Student: What kind of surface does the binder cover on this target?

Tutor: It covers a mostly helical patch, mixing nonpolar and charged side chains, on an ABATE domain-containing protein from Pseudonardiales bacteria. All structures and outcomes here are computed, with effects on binding inferred from scoring modelled interfaces rather than from measurement.

Student: The target sequence is: MTSARGAEFVLLGGRPSLDIVATLGRRHTAAPVERVPDPESFARWLLAAGVLQEPAAVSDPQLLGARTLRESIYGAIRASMDARAADQAALDVVNSYARRPDLPPQLYDDGGALQVAPGEVGEPVAAALATIARDAVHLLGGPQARRIKRCDHPDCSTLFVDETQAARRRWCSMERCGNQIKVAGYRRRRPT

The starting minibinder, 92 residues long, is: DESKKEQFNELKKEFAKEHREFKKERRENKRKHGGGKGSKKKYKKEDKKIRAEFLKIFKEKLEKMEKLRLELPGDDRITRSYLKMTHAAINA

Backbone model:
């Protein structure tokens, strides 16, 4: 999982429903970044995010569906963070995908250690979208909803779950955004 | 920005027209090919073609609408319209 600036994907949310939202970066700026502009990039994201274990072809309607689901999840998360009622259109989209067949978790024995992997299905991209939507349902309807934060970097729109005891996490990662702020302050204070 | 809101609303009107034509084509396909084993296969093939053609046309409008939506932050009516339209297009 890469956290450096310049990486193709931001995978710092800790779960697939947050990571899909991060595929649209810098959301509240003049220059948003679409990280999944075509079916091929979304196919790569599905592997990089660990949603799928094998490559799968993504169609144009599936890409459109993925981005619509992403924006619906984002809207629901923002409403939750702002203590507002979620827009029913966003909930309808999330629930529409969540009720479809997902990627069922399977156990397999890897040399004496049991492991979890998604099962093979006939429609892996469709099942991946259902899996992502169900993750959003569990996140937003569960106890972690109140721990969702936005990175404090002014240009970053990355969302993450702050699992720290004191709720003190400010950045999506120190490596991506925290160091950028600290390096800028260090340079201003240090004579060169 | 009122200009960007007007541009979004114009794309919304164009989508409504295209969506009505898409639904008309699907009704005609069902009338022509609904029923029987051979008709069922031809119905599914033509329906897939109609949906693919509609989604190609809509994709161009969607990208413009998404750009405009992102430039109009905090406008819940624009976001609601966008989500409803894209969801309807995908599930048609």
């Amino acid at each position: 999982m890469t956290s450096a600036r310049g990486a193709e994907f931001v995978l710092l949310g800790g779960r697939p429903s947050l990571d899909i939202v991060a595929t649209l970066g810098r959301r509240h700026t003049a220059a948003p970044v679409e990280r999944v502009p075509d079916p091929e990039s979304f196919a790569r994201w599905l592997l990089a995010a660990g949603v799928l274990q094998e490559p799968a072809a993504v169609s144009d309607p599936q890409l459109l569906g993925a981005r619509t689901l992403r924006e619906s999840i984002y809207g629901a998360i923002r409403a939750s963070m702002d203590a507002r009622a979620a827009d029913q259109a966003a909930l309808d989209v999330v629930n529409s995908y969540a009720r479809r067949p997902d990627l069922p978790p399977q156990l397999y024995d890897d040399g004496g250690a049991l492991q979890v992997a998604p099962g093979e299905v006939g429609e892996p991209v469709a099942a991946a979208l259902a899996t992502i939507a169900r993750d959003a349902v569990h996140l937003l309807g569960g106890p972690q909803a109140r721990r969702i934060k936005r990175c404090d970097h002014p240009d970053c729109s990355t969302l993450f779950v702050d699992e720290t005891q004191a709720a003190r996490r400010r950045w999506c990662s120190m490596e991506r955004c925290g160091n950028q702020i600290k390096v800028a302050g260090y340079r201003r204070r240090r004579p060169t | 920005d009122e200009s960007k809101k007007e541009q979004f609303n114009e794309l919304k009107k164009e989508f409504a027209k295209e969506h009505r034509e898409f639904k008309k084509e699907r009704r005609e396909n069902k009338r022509k090919h609904g029923g029987g084993k051979g008709s069922k296969k031809k119905y599914k093939k033509e329906d897939k073609k109609i949906r693919a053609e509609f989604l190609k046309i809509f994709k161009e409008k969607l990208e413009k609408m998404e750009k405009l939506r992102l430039e109009l932050p905090g406008d819940d009516r624009i976001t609601r319209s966008y989500l409803k339209m894209t969801h309807a297009a995908i599930n048609a």

What happens with the swap K59D in the binder's second helix?

Tutor: K59 forms a salt bridge with target D60. The variant is far inferior by the score and has no reliable predicted pose. Aspartate probably turns an attraction into repulsion between two acids.

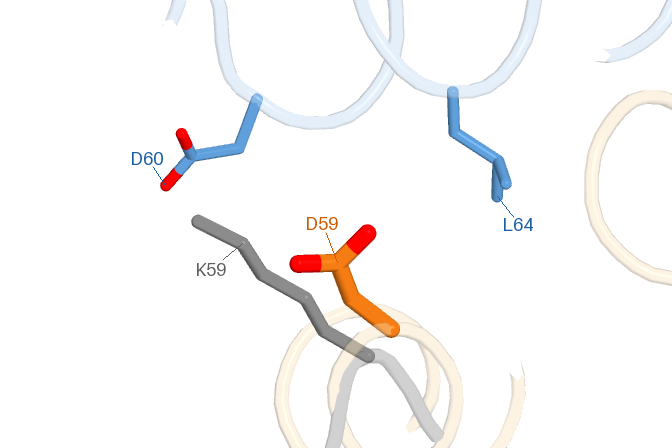
K59D near target D60 and L64, with the old side chain gray, the new one orange and target residues blue. Only one of the repeated predictions is pictured each time, with dashes for its possible hydrogen bonds; some don't hold up in repeat predictions, and the text doesn't count them.

Student: What about L62R, one turn along?

Tutor: L62 rests against target L64. By the score, arginine is far inferior, and the binder cannot be placed with confidence. A long, charged side chain likely suits this nonpolar contact poorly.

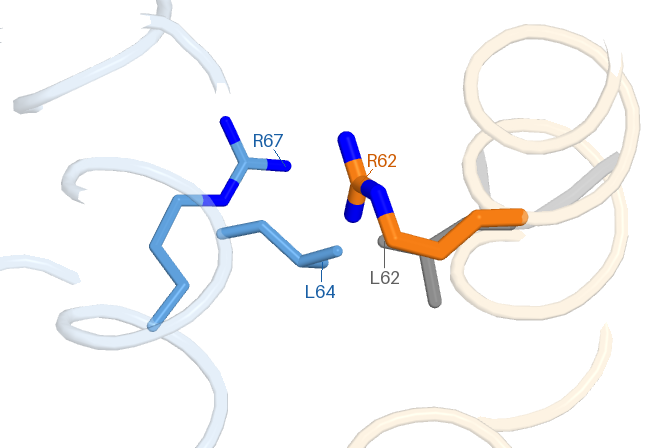
L62R with target L64 and R67.

Student: And L83F, in the third helix?

Tutor: L83 sits against target E71 and A90. This variant is also much inferior, with an uncertain binding arrangement. The rigid ring may be too bulky for the space leucine fills.

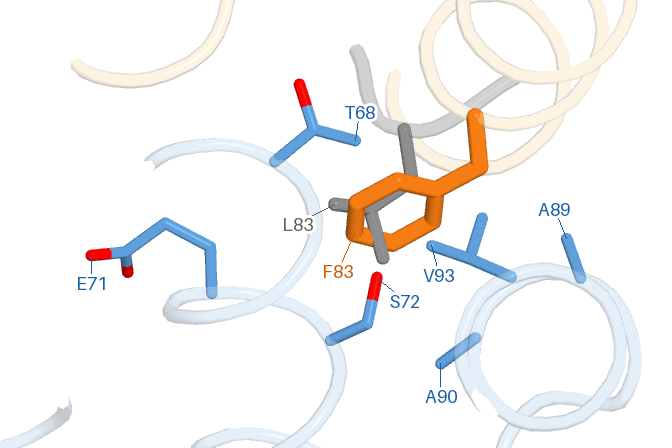
L83F among target T68, E71, S72, A89, A90 and V93.

Student: How does K59H fare, replacing the lysine that pairs with target D60?

Tutor: It is inferior by the score, though the drop is smaller than with aspartate. No dependable pose emerges. Histidine is mostly neutral, so it plausibly forfeits the salt bridge without adding repulsion.

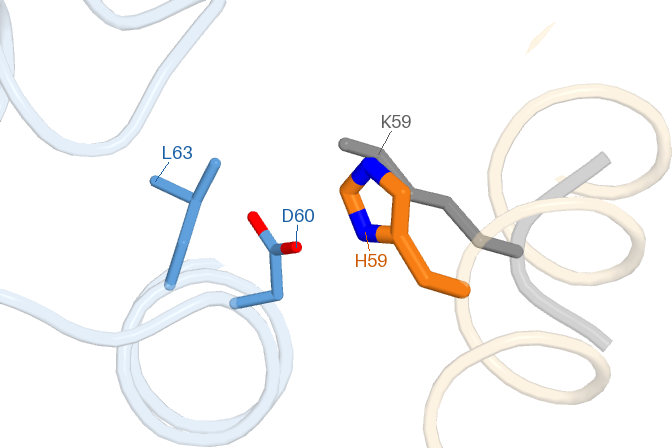
K59H beside target D60 and L63.

Student: What does N91G do near the end of the third helix?

Tutor: N91 hydrogen-bonds to target R100. The variant scores about level with the starting design, which remains the parent sequence. Glycine makes no consistent target contact, suggesting that this hydrogen bond contributes little.

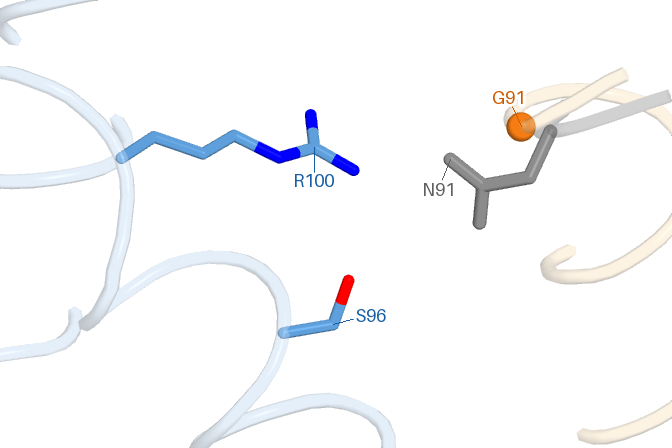
N91G with target S96 and R100.

Student: And L55F, back in the second helix?

Tutor: L55 touches target P61. Phenylalanine is superior by the score, so this variant becomes the parent sequence. The ring lies against target D60, P61 and L64, and that broader coverage seems to outweigh binder L62 losing its contact with L64.

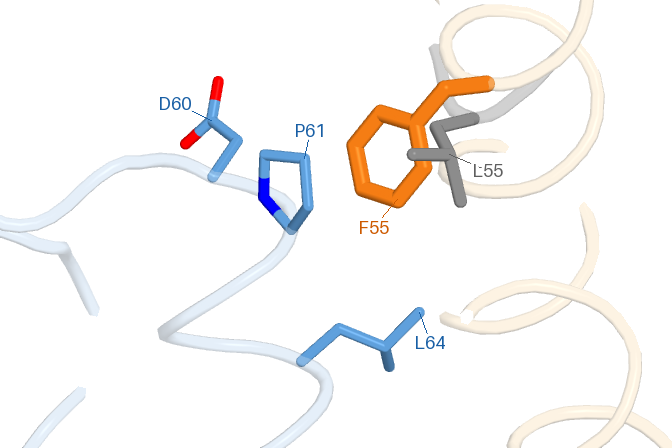
L55F with target D60, P61 and L64.

Student: With F55 in place, what comes of T86Y?

Tutor: T86, in the third helix, touches target L64 and T68 and hydrogen-bonds to T68. The score puts tyrosine far below the parent sequence. It reaches target L64, G65, T68 and Y97, and its hydrogen bond moves to Y97. Binder Y82 gains a hydrogen bond to T68, and binder H87 meets target D92. However, binder F55, K84 and I90 lose their respective contacts with target D60, A89 and L64. The large ring may shift the binder out of a better fit.

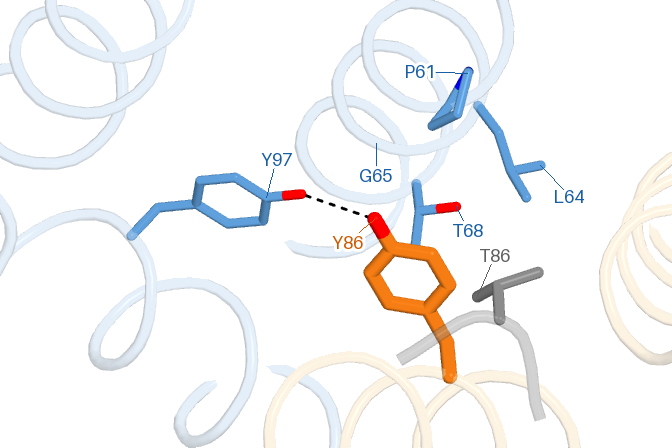
T86Y among target P61, L64, G65, T68 and Y97.

Student: What about L70E in the second helix?

Tutor: In the parent sequence, L70 only grazes target L24. Even so, glutamate is far inferior by the score, leaving the pose unsettled. So light a contact hardly explains this, though the added charge may be unwelcome beside a nonpolar residue.

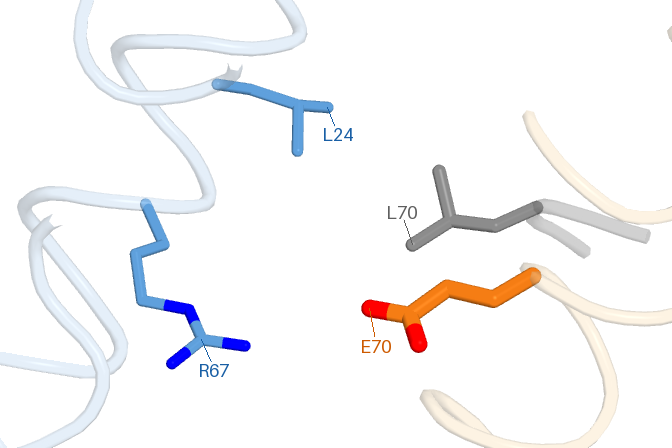
L70E near target L24 and R67.

Student: F55Y adds a hydroxyl to the ring covering target D60, P61 and L64. What follows?

Tutor: The variant is inferior by the score. Tyrosine keeps those contacts and adds a hydrogen bond to the backbone of D60. Perhaps that bond does not repay the cost of stripping water from the hydroxyl.

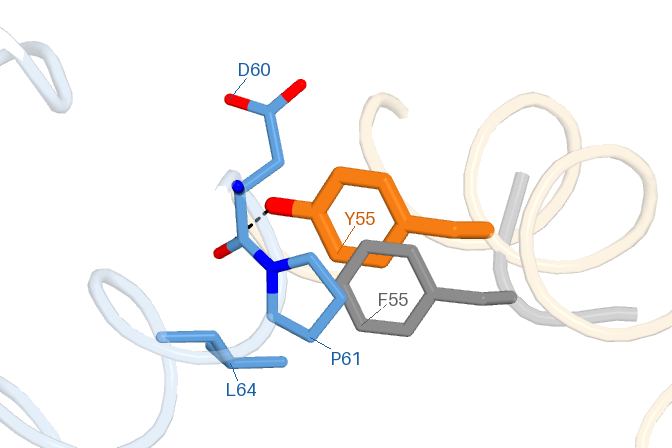
F55Y with target D60, P61 and L64.

Student: And R80K in the third helix?

Tutor: R80 lies against D87, in a target loop, and forms a salt bridge with it. Lysine proves inferior. It still touches D87 but loses the bridge, so arginine's longer reach and broad charged group probably matter.

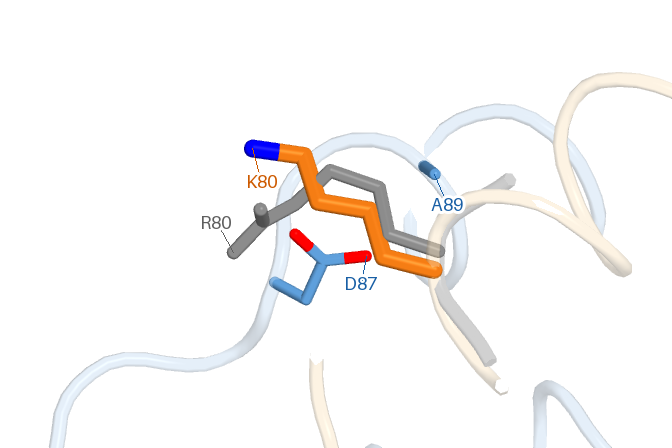
R80K near target D87 and A89.

Student: How about T86V, at the threonine that touches target L64 and hydrogen-bonds to T68?

Tutor: That is far inferior to the parent sequence by the score. Valine touches both residues but cannot make the hydrogen bond, and binder I90 loses contact with target G65. Since valine and threonine have similar shapes, the missing hydroxyl is the likely cause.

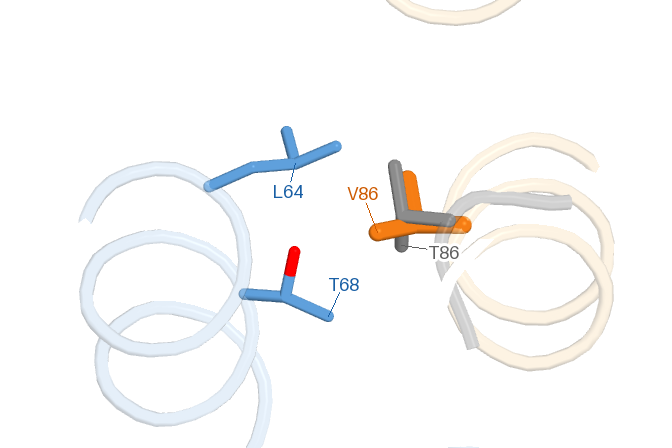
T86V with target L64 and T68.

Student: What happens when F55E replaces the ring over target D60, P61 and L64?

Tutor: The result is inferior by a wide margin. Glutamate touches only P61. It gives up the ring's broad nonpolar surface, and its charge may also be repelled by D60.

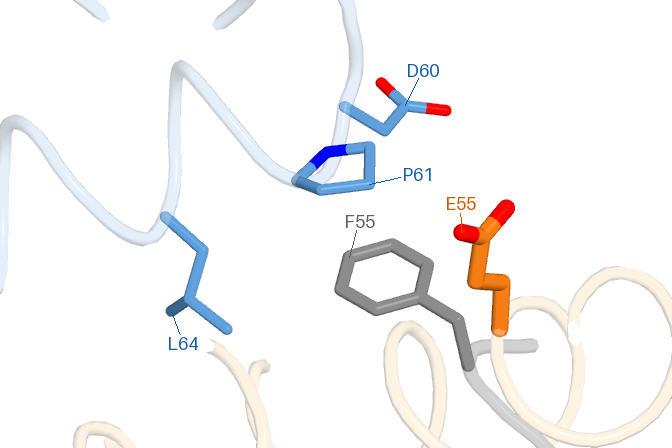
F55E with target D60, P61 and L64.

Student: And I90V, in the third helix?

Tutor: I90 nestles against target L64 and G65. The score rates valine superior, and it joins F55 in the parent sequence. It touches the same residues, so the contacts do not explain the gain. A shorter side chain may simply sit more easily against the target helix.

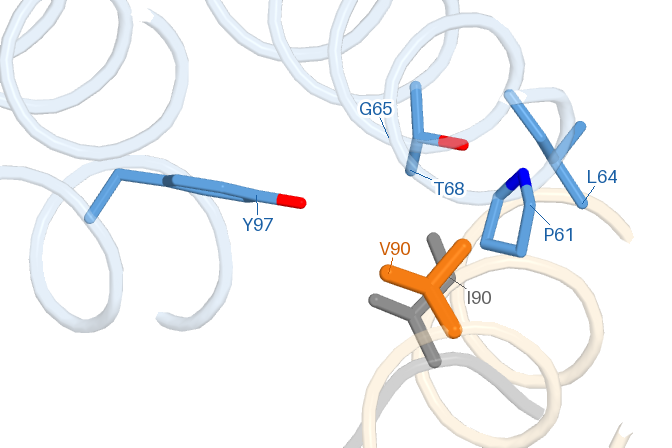
I90V among target P61, L64, G65, T68 and Y97.

Student: What does T86S do on that background?

Tutor: Beforehand, T86 still touches target L64 and T68, with its hydrogen bond to T68. Serine is superior by the score and is carried forward. It keeps the contact and bond with T68 but no longer touches L64, while binder H87 gains a hydrogen bond to target S96. Together with tyrosine and valine, this suggests that the site prefers a hydroxyl on a small side chain.

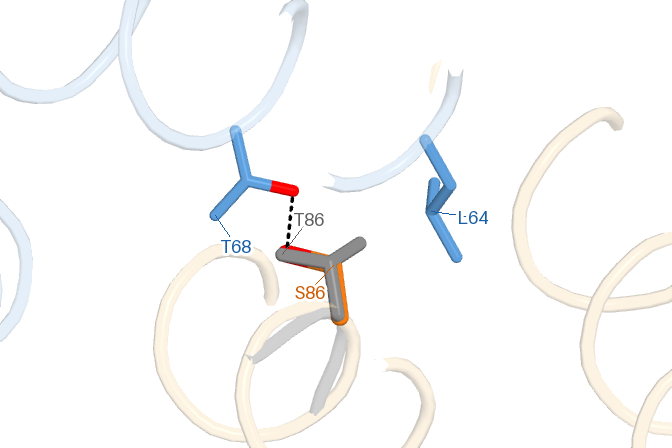
T86S with target L64 and T68.

Student: And K84I, in the same helix?

Tutor: K84 leans on target A89. The score is essentially unchanged, and the parent sequence keeps lysine. Isoleucine also touches A89, so the carbon portion of either side chain may be enough.

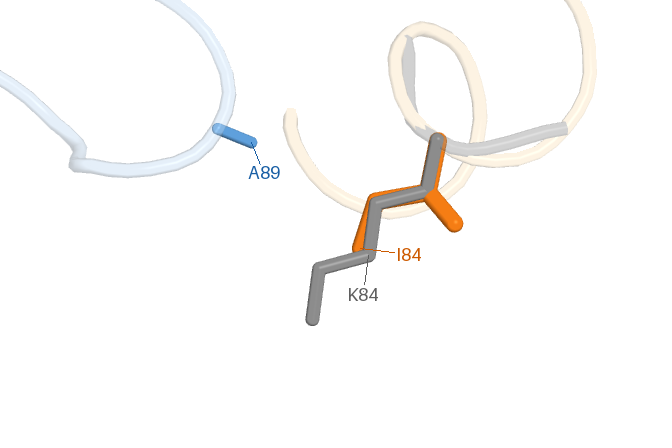
K84I beside target A89.

Student: Which design is best overall?

Tutor: L55F/T86S/I90V, which is far superior to the start by the score and has a confidently predicted interface. Its sequence is: DESKKEQFNELKKEFAKEHREFKKERRENKRKHGGGKGSKKKYKKEDKKIRAEFFKIFKEKLEKMEKLRLELPGDDRITRSYLKMSHAAVNA

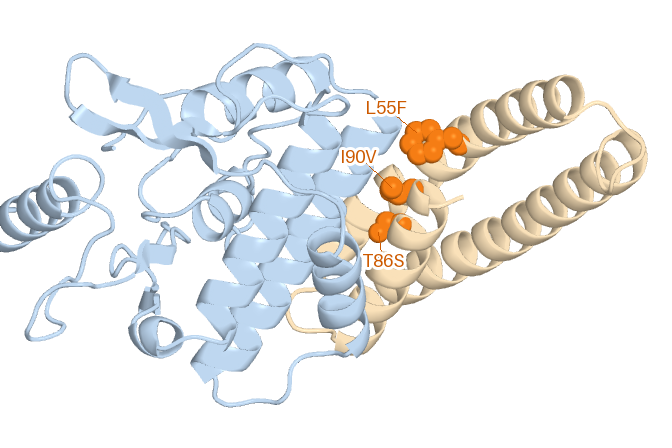
The whole final complex, with the target pale blue, the binder pale orange and the L55F/T86S/I90V side chains as orange spheres.

Student: So what does this target want from a binder?

Tutor: The predictions favor nonpolar cover around target P61, L64 and G65: phenylalanine at binder position 55, valine at 90 and leucine at 62, which touches L64 again in the final model. They favor a small hydroxyl-bearing residue at 86, preferably serine, to hydrogen-bond with target T68. Binder K59 and R80 supply salt bridges to target D60 and D87, and the leucines at 70 and 83 appear worth keeping. Positions 84 and 91 each tolerate the one swap tried.

The predictions disfavor acids at binder positions 55, 59 and 70, arginine at 62, and aromatic rings at 83 and 86, as well as histidine at 59. Even the conservative swaps F55Y, R80K and T86V are expected to weaken binding, so the reach and placement of polar groups deserve as much care as side-chain size.